Reading a nanobody interface against an Ilumatobacter stress-response A/B barrel protein

The starting design is a 121-residue nanobody modelled against the stress-response A/B barrel domain-containing protein from Ilumatobacter. All structures and outcomes here are computer predictions, with nothing measured at the bench.

Target: MFRHVVMFKWNDDVDQAHIDEFSETLTAVAASVPEVGDFRHGPDLQISDGNYDYVIVGEYASVDDYAVYRDHPDHKALIEKYLAGSISARAAVQYDAG

Starting design: EVQLVESGGGLVQAGGFLRLSCELRGSTYRPRVMAWFRQAPGKEREFVAGMAYITIYAEFVKGRFTISRDNAKSTVYLQMSSLKPEDTAIYFCARGRGLLSIDSVEGQDYWGRGTQVTVSS

Folding the sequences together gives this model.
Amino acid sequence: MFRHVVMFKWNDDVDQAHIDEFSETLTAVAASVPEVGDFRHGPDLQISDGNYDYVIVGEYASVDDYAVYRDHPDHKALIEKYLAGSISARAAVQYDAG
Amino acid sequence: EVQLVESGGGLVQAGGFLRLSCELRGSTYRPRVMAWFRQAPGKEREFVAGMAYITIYAEFVKGRFTISRDNAKSTVYLQMSSLKPEDTAIYFCARGRGLLSIDSVEGQDYWGRGTQVTVSS
């Protein structure tokens, strides 16, 4: 089981409509790609100071399945439309979840 | 630059109602940790109510005040009812860093200039 965790901070000019559209589109894209397993994402609840703003947690049977999603045209389009130029920080971890 | 602009203060008789408004200006608004504090003459600024993914109220205003927001207007409200002379203070809107620090003055990154509420007996 390959797991990809990514989180980011939005730029100050990003409004809630942008975040909502991103979230809805991300859900649809992930559901449309058979190589994607469990896939969860959402905004930070702002409980603790200093958190990132948004998290995505994807599971894949293999690194190859992750690569299919990563390179999928709909995923690339999503990134270009909603994230390119709209985030100020990004962090990611990819690990073997067993 | 982020600006918080309070309005809706004024003079009201005991038992009366007021609705305070706090408009976020100077940047694109999205839901943030927001709070109301107040400061009576000779006293320190104290927490009144806050809004994160849940709402939090100071014990002394529980049941009388309601915090709410309208994201389309980039505005947070404090609906005050059953007002008492002890509620007389300058009320400040603030944007905080998180829920766990919502009730501390040090937990807020931005402050409005305040709006005066005066409750006559």
């Amino acid at each position: 089981m390959f797991r990809h965790v990514v989180m980011f901070k939005w730029n100050d000019d990003v409004d809630q409509a942008h975040i909502d559209e991103f979230s809805e589109t991300l859900t649809a894209v992930a559901a449309s790609v058979p190589e994607v397993g469990d896939f969860r994402h959402g905004p930070d609840l702002q409980i603790s100071d200093g958190n990132y703003d948004y998290v995505i947690v994807g599971e894949y049977a293999s690194v190859d399945d992750y690569a299919v999603y990563r390179d999928h045209p709909d995923h690339k389009a999503l990134i270009e439309k909603y994230l390119a130029g709209s985030i100020s920080a990004r962090a990611a971890v990819q690990y073997d979840a067993g | 630059e982020v600006q918080l602009v309070e309005s809706g203060g004024g003079l009201v008789q005991a038992g009366g109602f007021l609705r305070l408004s706090c408009e976020l200006r100077g940047s694109t608004y999205r839901p943030r940790v927001m709070a109301w504090f107040r400061q009576a003459p000779g006293k320190e600024r104290e927490f009144v109510a806050g809004m994160a993914y849940i709402t939090i109220y100071a014990e002394f205003v529980k049941g009388r005040f309601t915090i709410s927001r309208d994201n389309a207007k980039s505005t947070v409200y404090l609906q005050m009812s059953s007002l008492k002379p002890e509620d007389t203070a300058i009320y400040f809107c603030a944007r905080g860093r998180g829920l766990l620090s919502i009730d501390s003055v040090e937990g807020q990154d931005y402050w409005g200039r305040g709006t005066q509420v005066t409750v006559s007996s």

Numbering runs sequentially along each chain, with no antibody scheme. The nanobody sits mainly on two target loops. At the acidic Asn11–Asp15 loop, its CDR1 residues Thr28 and Arg30 hydrogen-bond to the backbone. Arg30 also forms a salt bridge with target Asp53, and Pro31 rests on target Gln16. At the Leu45–Asp49 loop, the binder's Leu99 and Leu100 (CDR3) pair backbone to backbone, Val33 (CDR1) and Tyr53 (CDR2) add packing, and Arg97 and Ser101 (CDR3) engage target Asp49.

Replacements are always in the binder, and each round is compared with the best design so far, called the working design.

Round 1. Leu100Arg replaces a CDR3 residue that packs against target Ile47 and shares a backbone hydrogen bond with it. The thing to know about this replacement is that it greatly weakens the predicted interaction. No reliable pose emerges. Arginine could make the same backbone bond, so the contacts don't explain the loss, and the result speaks only for this sequence background.

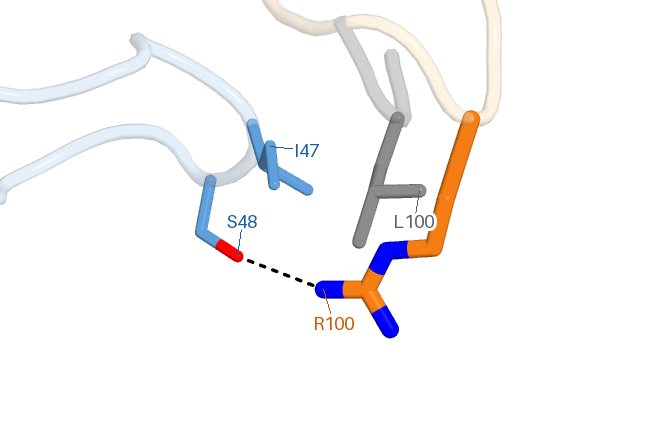
Leu100Arg beside target Ile47 and Ser48, with the old side chain in gray, the new one in orange and target residues in blue. In every panel, a dashed line is a polar contact in that particular model; the discussion ignores those that don't recur across predictions.

Round 2. Tyr53Lys/Leu99Val/Leu100Met changes Tyr53, which lies on target Leu45 and Ile47, and both CDR3 leucines, which pack on Ile47 and bond to that loop's backbone. Were the binder to take these on, the predicted result would be a large loss of binding. The variant has no settled position on the target. Disturbing the hydrophobic cover around Ile47 is a plausible cause, though no single replacement can be blamed.

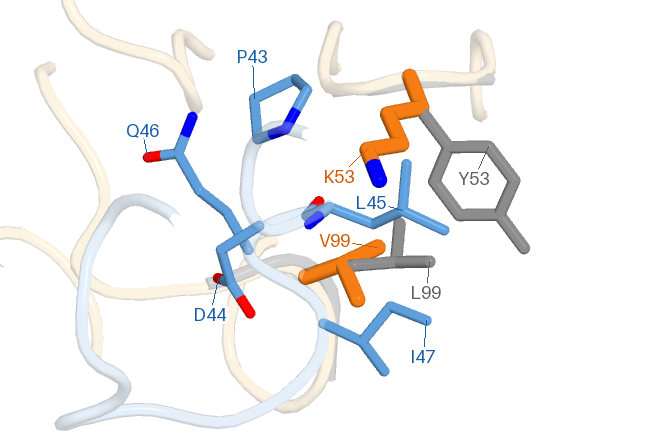
Leu99Val and Tyr53Lys near target Leu45, Gln46 and Ile47, with the variant laid onto the earlier design's pose.

Round 3. Arg30Gly/Leu99Tyr/Leu100Met alters the same leucines and removes the arginine that reaches target Asp53 and the backbone of Asn11 and Val14. The predicted call: much worse. The binder cannot be placed with confidence. Glycine has no side chain to supply those bonds, and the grip on both target loops may suffer at once.

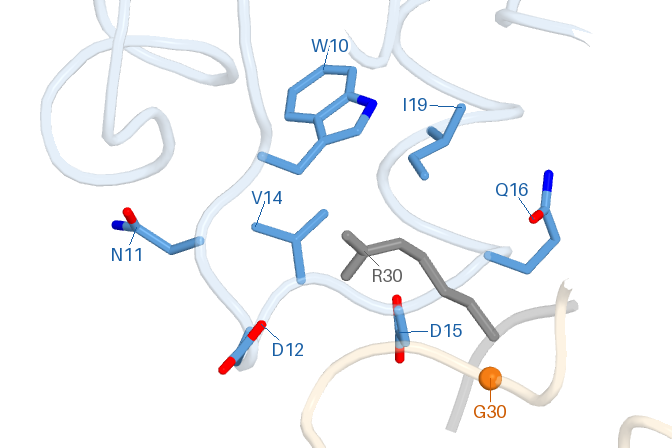
Arg30Gly near target Asn11, Val14, Asp15 and Gln16, superimposed on the earlier design's pose.

Round 4. Gly98Ser/Leu99Asn/Ser101Leu is all in CDR3. Gly98 only grazes the target's Gln46–Asp49 stretch, Leu99 packs on Ile47, and Ser101 hydrogen-bonds to Asp49. Owing to this set, the modelled complex weakens sharply. Its geometry is uncertain. A polar residue beside Ile47 and a greasy one beside Asp49 both look mismatched, but their effects cannot be separated.

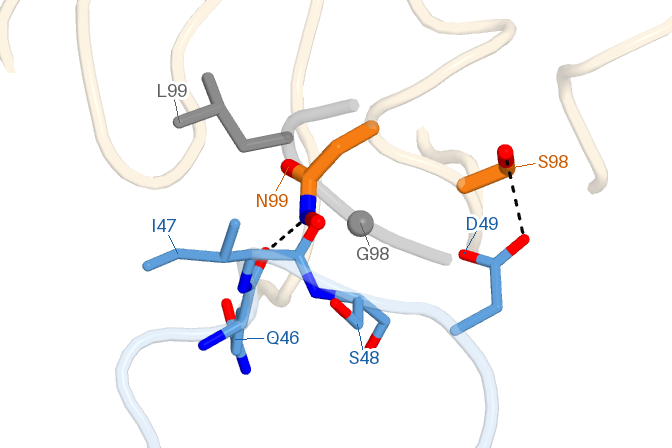
Leu99Asn and Gly98Ser along target Gln46, Ile47, Ser48 and Asp49.

Round 5. Arg30Leu stands alone, replacing the side chain that bonds to the backbone of target Asn11 and Val14 and pairs with Asp53. The thing to know here is that predicted binding falls steeply. No dependable pose remains. Leucine offers bulk without charge or side-chain hydrogen-bond donors, which suggests that this site needs arginine's polar tip.

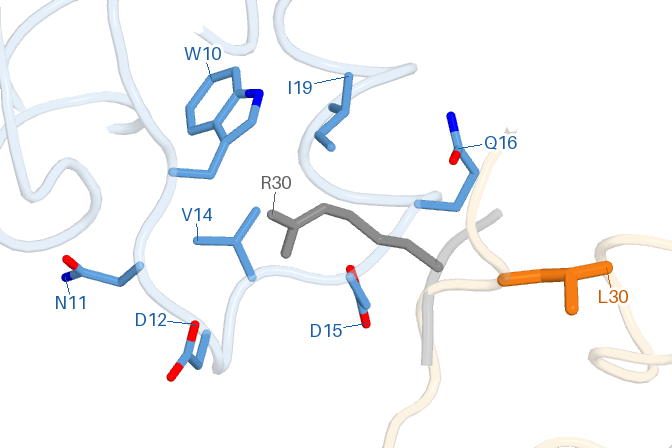
Arg30Leu among target Trp10, Asn11, Val14, Asp15 and Gln16.

Round 6. Val33Ala/Tyr53Arg/Ser104Arg changes Val33, which touches target Gln46, Tyr53, which covers Leu45 and Ile47, and Ser104, a CDR3 residue with no lasting contact. Were the binder to adopt them, a major loss of binding would be expected. The variant fails to dock convincingly. Shrinking the valine and swapping the aromatic ring for a charge probably spoil the packing, though Ser104Arg may contribute too.

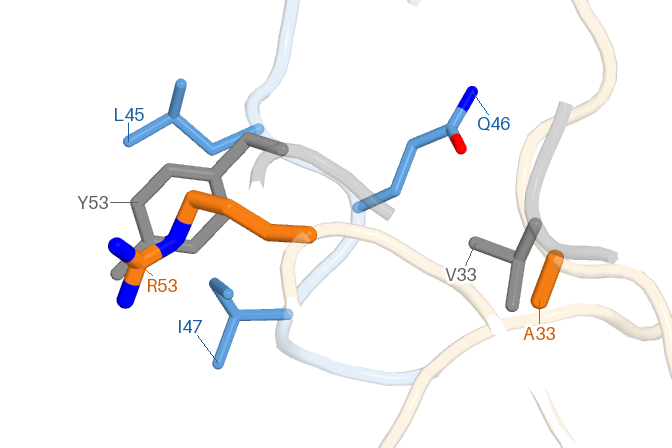
Tyr53Arg and Val33Ala facing target Leu45, Gln46 and Ile47.

Round 7. Tyr29Pro/Pro31His/Arg97Tyr replaces Tyr29, which brushes target Asp15 and Gln16, Pro31, which rests on Gln16, and Arg97, the salt-bridge partner of Asp49. The computed call: far worse. There is no trustworthy pose to inspect. Tyrosine cannot keep the charge pair, and relocating a proline may reshape CDR1, so either could be responsible.

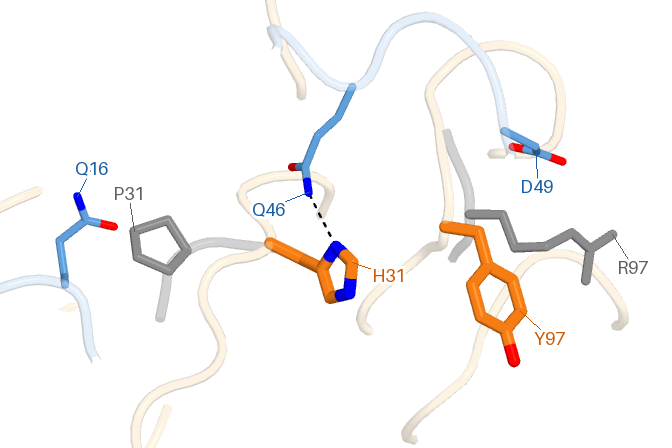
Pro31His and Arg97Tyr with target Gln16, Gln46 and Asp49.

Round 8. Val33Ala/Leu99Ile/Ser101Ala changes residues that contact target Gln46, Ile47 and Asp49, respectively. Owing to these replacements, the predicted complex becomes much weaker. Its arrangement is left unresolved. Each change looks mild, but together they trim packing, put a branch next to the pairing backbone and remove a hydroxyl, and those costs may add up.

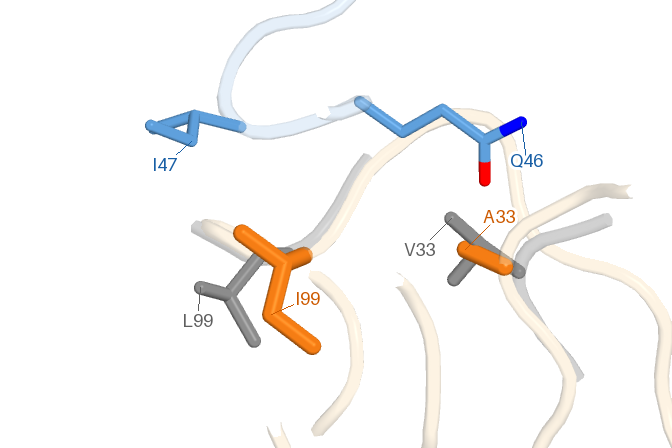
Leu99Ile and Val33Ala beside target Gln46 and Ile47.

Round 9. Ser27His/Tyr29Lys/Gly98Ala changes Ser27 in CDR1, which has no stable contact, Tyr29, which skims target Asp15 and Gln16, and Gly98, which skims Gln46, Ile47 and Asp49. The thing to know about this trio is that it greatly strengthens the predicted interaction, and it becomes the working design. Lys29 packs against target Asp13 and Asp15, Ala98 meets Ser48 and Asp49, and His27 lightly touches Asp12 and Asp13. The binder's Thr28 loses its contacts with Asp13 and Asp15. Lysine probably suits the acidic loop, while alanine may fill a small gap and steady CDR3, but the credit belongs to the set.

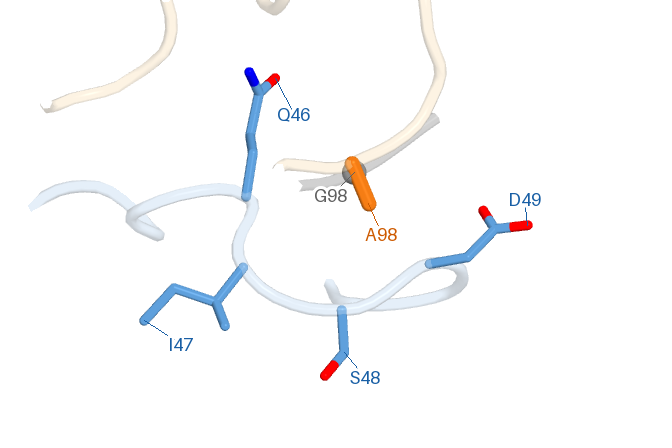
Gly98Ala against target Gln46, Ile47, Ser48 and Asp49.

Round 10. Lys29Tyr/Arg32Thr/Leu99His takes away the lysine on target Asp13 and Asp15, a CDR1 arginine just touching Gln46, and the leucine on Ile47. Were the binder to accept these, predicted binding would drop heavily. No clear binding mode appears. Losing positive charge near an acidic surface could explain it, as could the more polar residue beside Ile47.

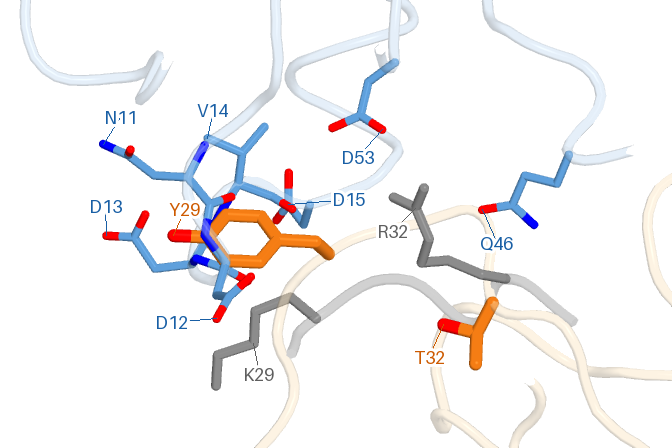
Lys29Tyr and Arg32Thr near target Asp13, Asp15, Gln46 and Asp53, overlaid on the earlier design's pose.

Round 11. Arg30Met/Arg32Leu/Leu100Phe starts from an Arg30 that now packs on target Trp10 while keeping its bonds to Asn11, Val14 and Asp53. Arg32 grazes Gln46, and Leu100 holds Ile47. The predicted call: worse. The pose shifts, and Met30 makes no steady contact. Leu32 packs on target Leu45 and Gln46, Phe100 keeps the Ile47 contacts, and new hydrogen bonds join binder Thr28 to Asp12 and binder Arg97 to Gln46. These gains apparently fail to make up for the lost arginine interactions.

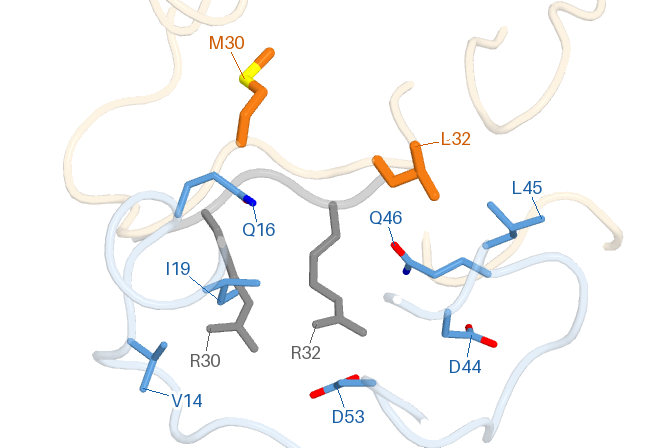
Arg30Met and Arg32Leu with target Val14, Gln16, Leu45, Gln46 and Asp53.

Round 12. Pro31Leu replaces a CDR1 proline that, in the working design, no longer touches the target consistently. Owing to this replacement, the modelled complex strengthens, and it is carried forward. Leu31 makes no steady contact either. Elsewhere, the binder's framework Asn71 comes to rest on target Gln16, and Arg30 loses its salt bridge with Asp53. The benefit seems indirect, perhaps because CDR1 can settle differently without proline's constraint.

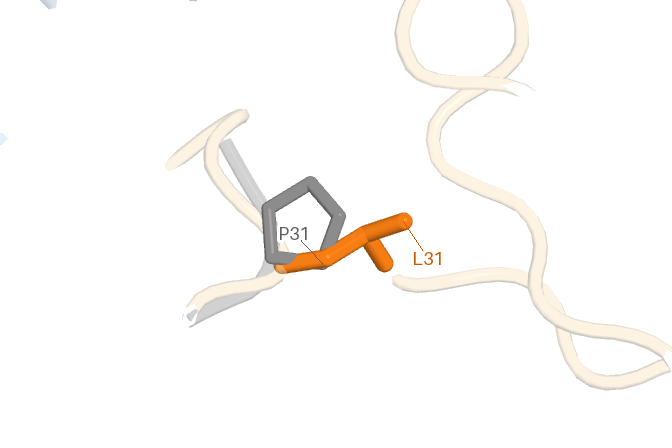
Pro31Leu, with no target residue close enough to be drawn.

Round 13. Ala98Gly/Leu99Arg/Leu100Ile removes the methyl group against target Ser48 and Asp49 and replaces both leucines on Ile47. The thing to know about this combination is that it severely weakens predicted binding. The binder finds no convincing placement. Added flexibility and altered side chains may together disrupt the backbone pairing.

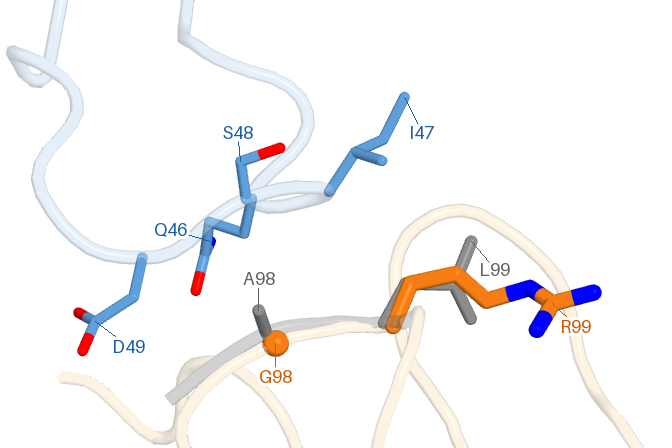
Leu99Arg and Ala98Gly along the target loop from Gln46 to Asp49.

Round 14. Thr28Ile/Leu100Arg/Gln108Met changes Thr28, now hydrogen-bonded to the backbone of target Asp12, Leu100 on Ile47, and Gln108, a CDR3 residue without steady contact. Were the binder to take these on, the result would be an improvement in predicted binding, so this becomes the working design. Ile28 packs on Asp12, Arg100 keeps both the backbone bond and the packing with Ile47, and Met108 stays out of regular contact. The contacts don't reveal which replacement helps. Leu100Arg was very costly in round 1, so its effect appears to depend on the surrounding sequence.

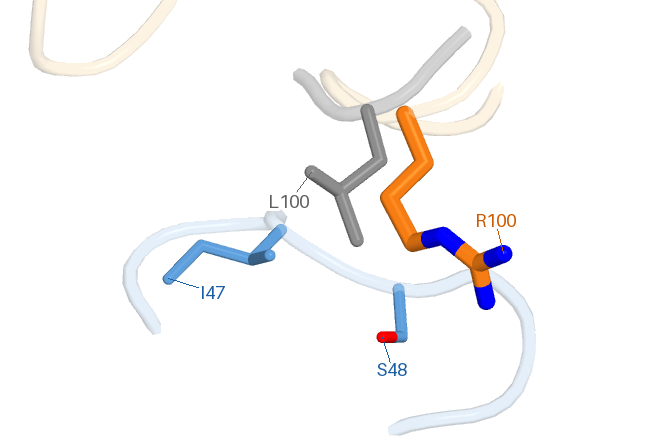
Leu100Arg next to target Ile47 and Ser48.

Round 15. Lys29Glu reverses the charge of a residue that packs on target Asp13 and Asp15 and shares a backbone hydrogen bond with Asp12. The computed call: much worse. Glu29 retains all those contacts, and the binder's Arg30 even gains packing on target Ile19. The likely cause is repulsion between glutamate and the aspartates, a reminder that similar contacts can conceal very different electrostatics.

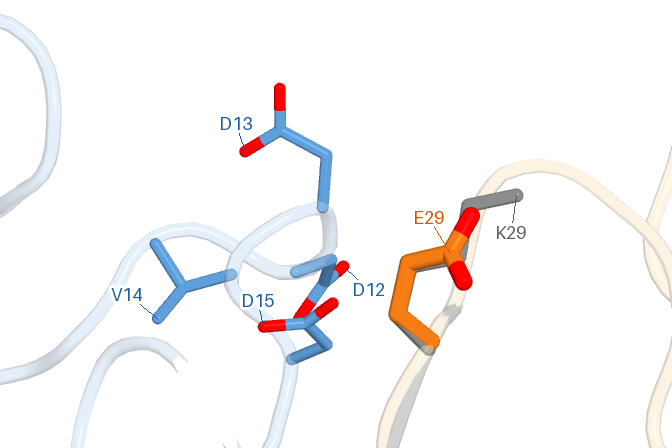
Lys29Glu facing target Asp12, Asp13, Val14 and Asp15.

Round 16. Arg100Leu restores the original residue where arginine packs on and backbone-bonds to target Ile47. With this reversal, the predicted complex holds about as well as before, and the working design keeps Arg100. Leucine makes the same contacts, suggesting that the backbone bond and some aliphatic bulk suffice in this background. The gain in round 14 therefore probably comes from Thr28Ile, Gln108Met or both.

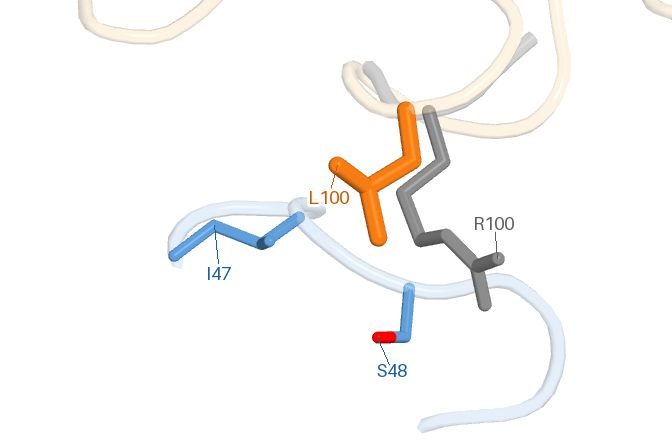
Arg100Leu beside target Ile47 and Ser48.

Round 17. Arg32Tyr/Val33Ile/Tyr53Ile changes Arg32, which by now packs on target Gln46 and forms a salt bridge with target Asp53. It also changes Val33 on Gln46 and the binder's Tyr53 on Leu45 and Ile47. The thing to know is that the predicted interaction is far weaker. No credible pose results. The missing charge pair and the reshaped packing are both reasonable suspects.

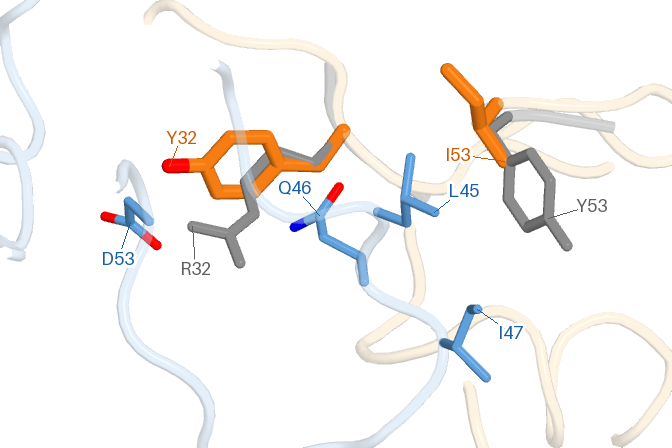
Arg32Tyr and Tyr53Ile near target Leu45, Gln46, Ile47 and Asp53.

Round 18. Ile28Phe/Arg30Gly/Arg97Ser replaces Ile28 on target Asp12, Arg30 bonded to the backbone of Asn11 and Val14, and Arg97 paired with Asp49. Were the binder to take them on, a large loss of binding would be predicted. The model cannot settle on a pose. Removing an arginine from each side of the interface probably strips away the polar anchors, while the phenylalanine's part is unknown.

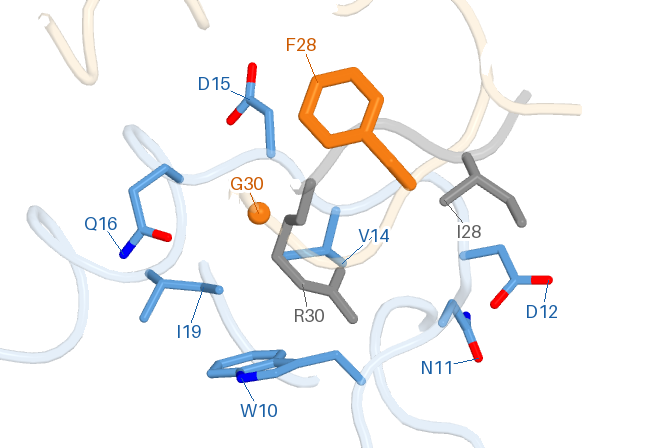
Arg30Gly and Ile28Phe near target Asn11, Asp12, Val14 and Asp15.

The best design overall comes from round 14 and carries Ser27His/Thr28Ile/Tyr29Lys/Pro31Leu/Gly98Ala/Leu100Arg/Gln108Met. Its modelled interface is confident, and it is predicted to bind far better than the start.

Final design: EVQLVESGGGLVQAGGFLRLSCELRGHIKRLRVMAWFRQAPGKEREFVAGMAYITIYAEFVKGRFTISRDNAKSTVYLQMSSLKPEDTAIYFCARGRALRSIDSVEGMDYWGRGTQVTVSS

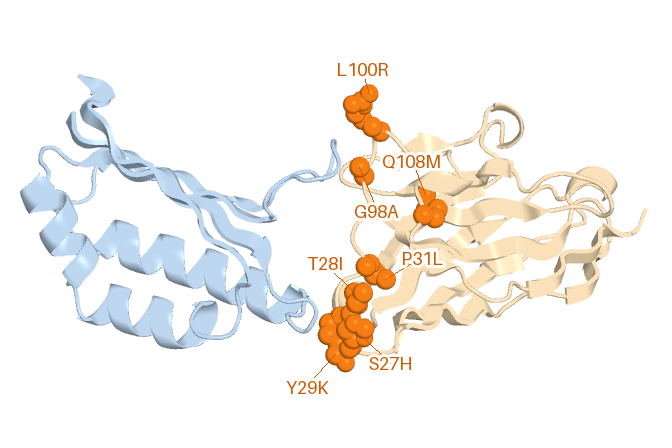
The whole final complex, with the target in pale blue, the binder in pale orange and side chains that differ from the start as orange spheres.

At the target's Asn11–Asp15 loop, the predictions favor positive charge and hydrogen-bond donors. The clearest cases are the binder's Lys29 beside the aspartates and Arg30 bonding to the backbone, each supported by a single replacement. In the final model, binder Arg32 and Arg97 also pair with target Asp53 and Asp49, while Ile28 and Asn71 pack on Asp12 and Gln16. Leucine is preferred over proline at binder position 31, apparently for its effect on the loop.

At the target's Leu45–Asp49 loop, the predictions favor backbone pairing through binder positions 99 and 100, with a small Ala98 alongside and packing from Val33, Tyr53 and Leu99. Every variant that changes one of those last three fares much worse, though none is changed alone. Position 100 accepts leucine or arginine in the final background. What the predictions disfavor is an acidic residue at 29, a nonpolar residue or glycine at 30, and combinations that remove the arginines pairing with aspartates or disturb the hydrophobic cover over target Leu45 and Ile47.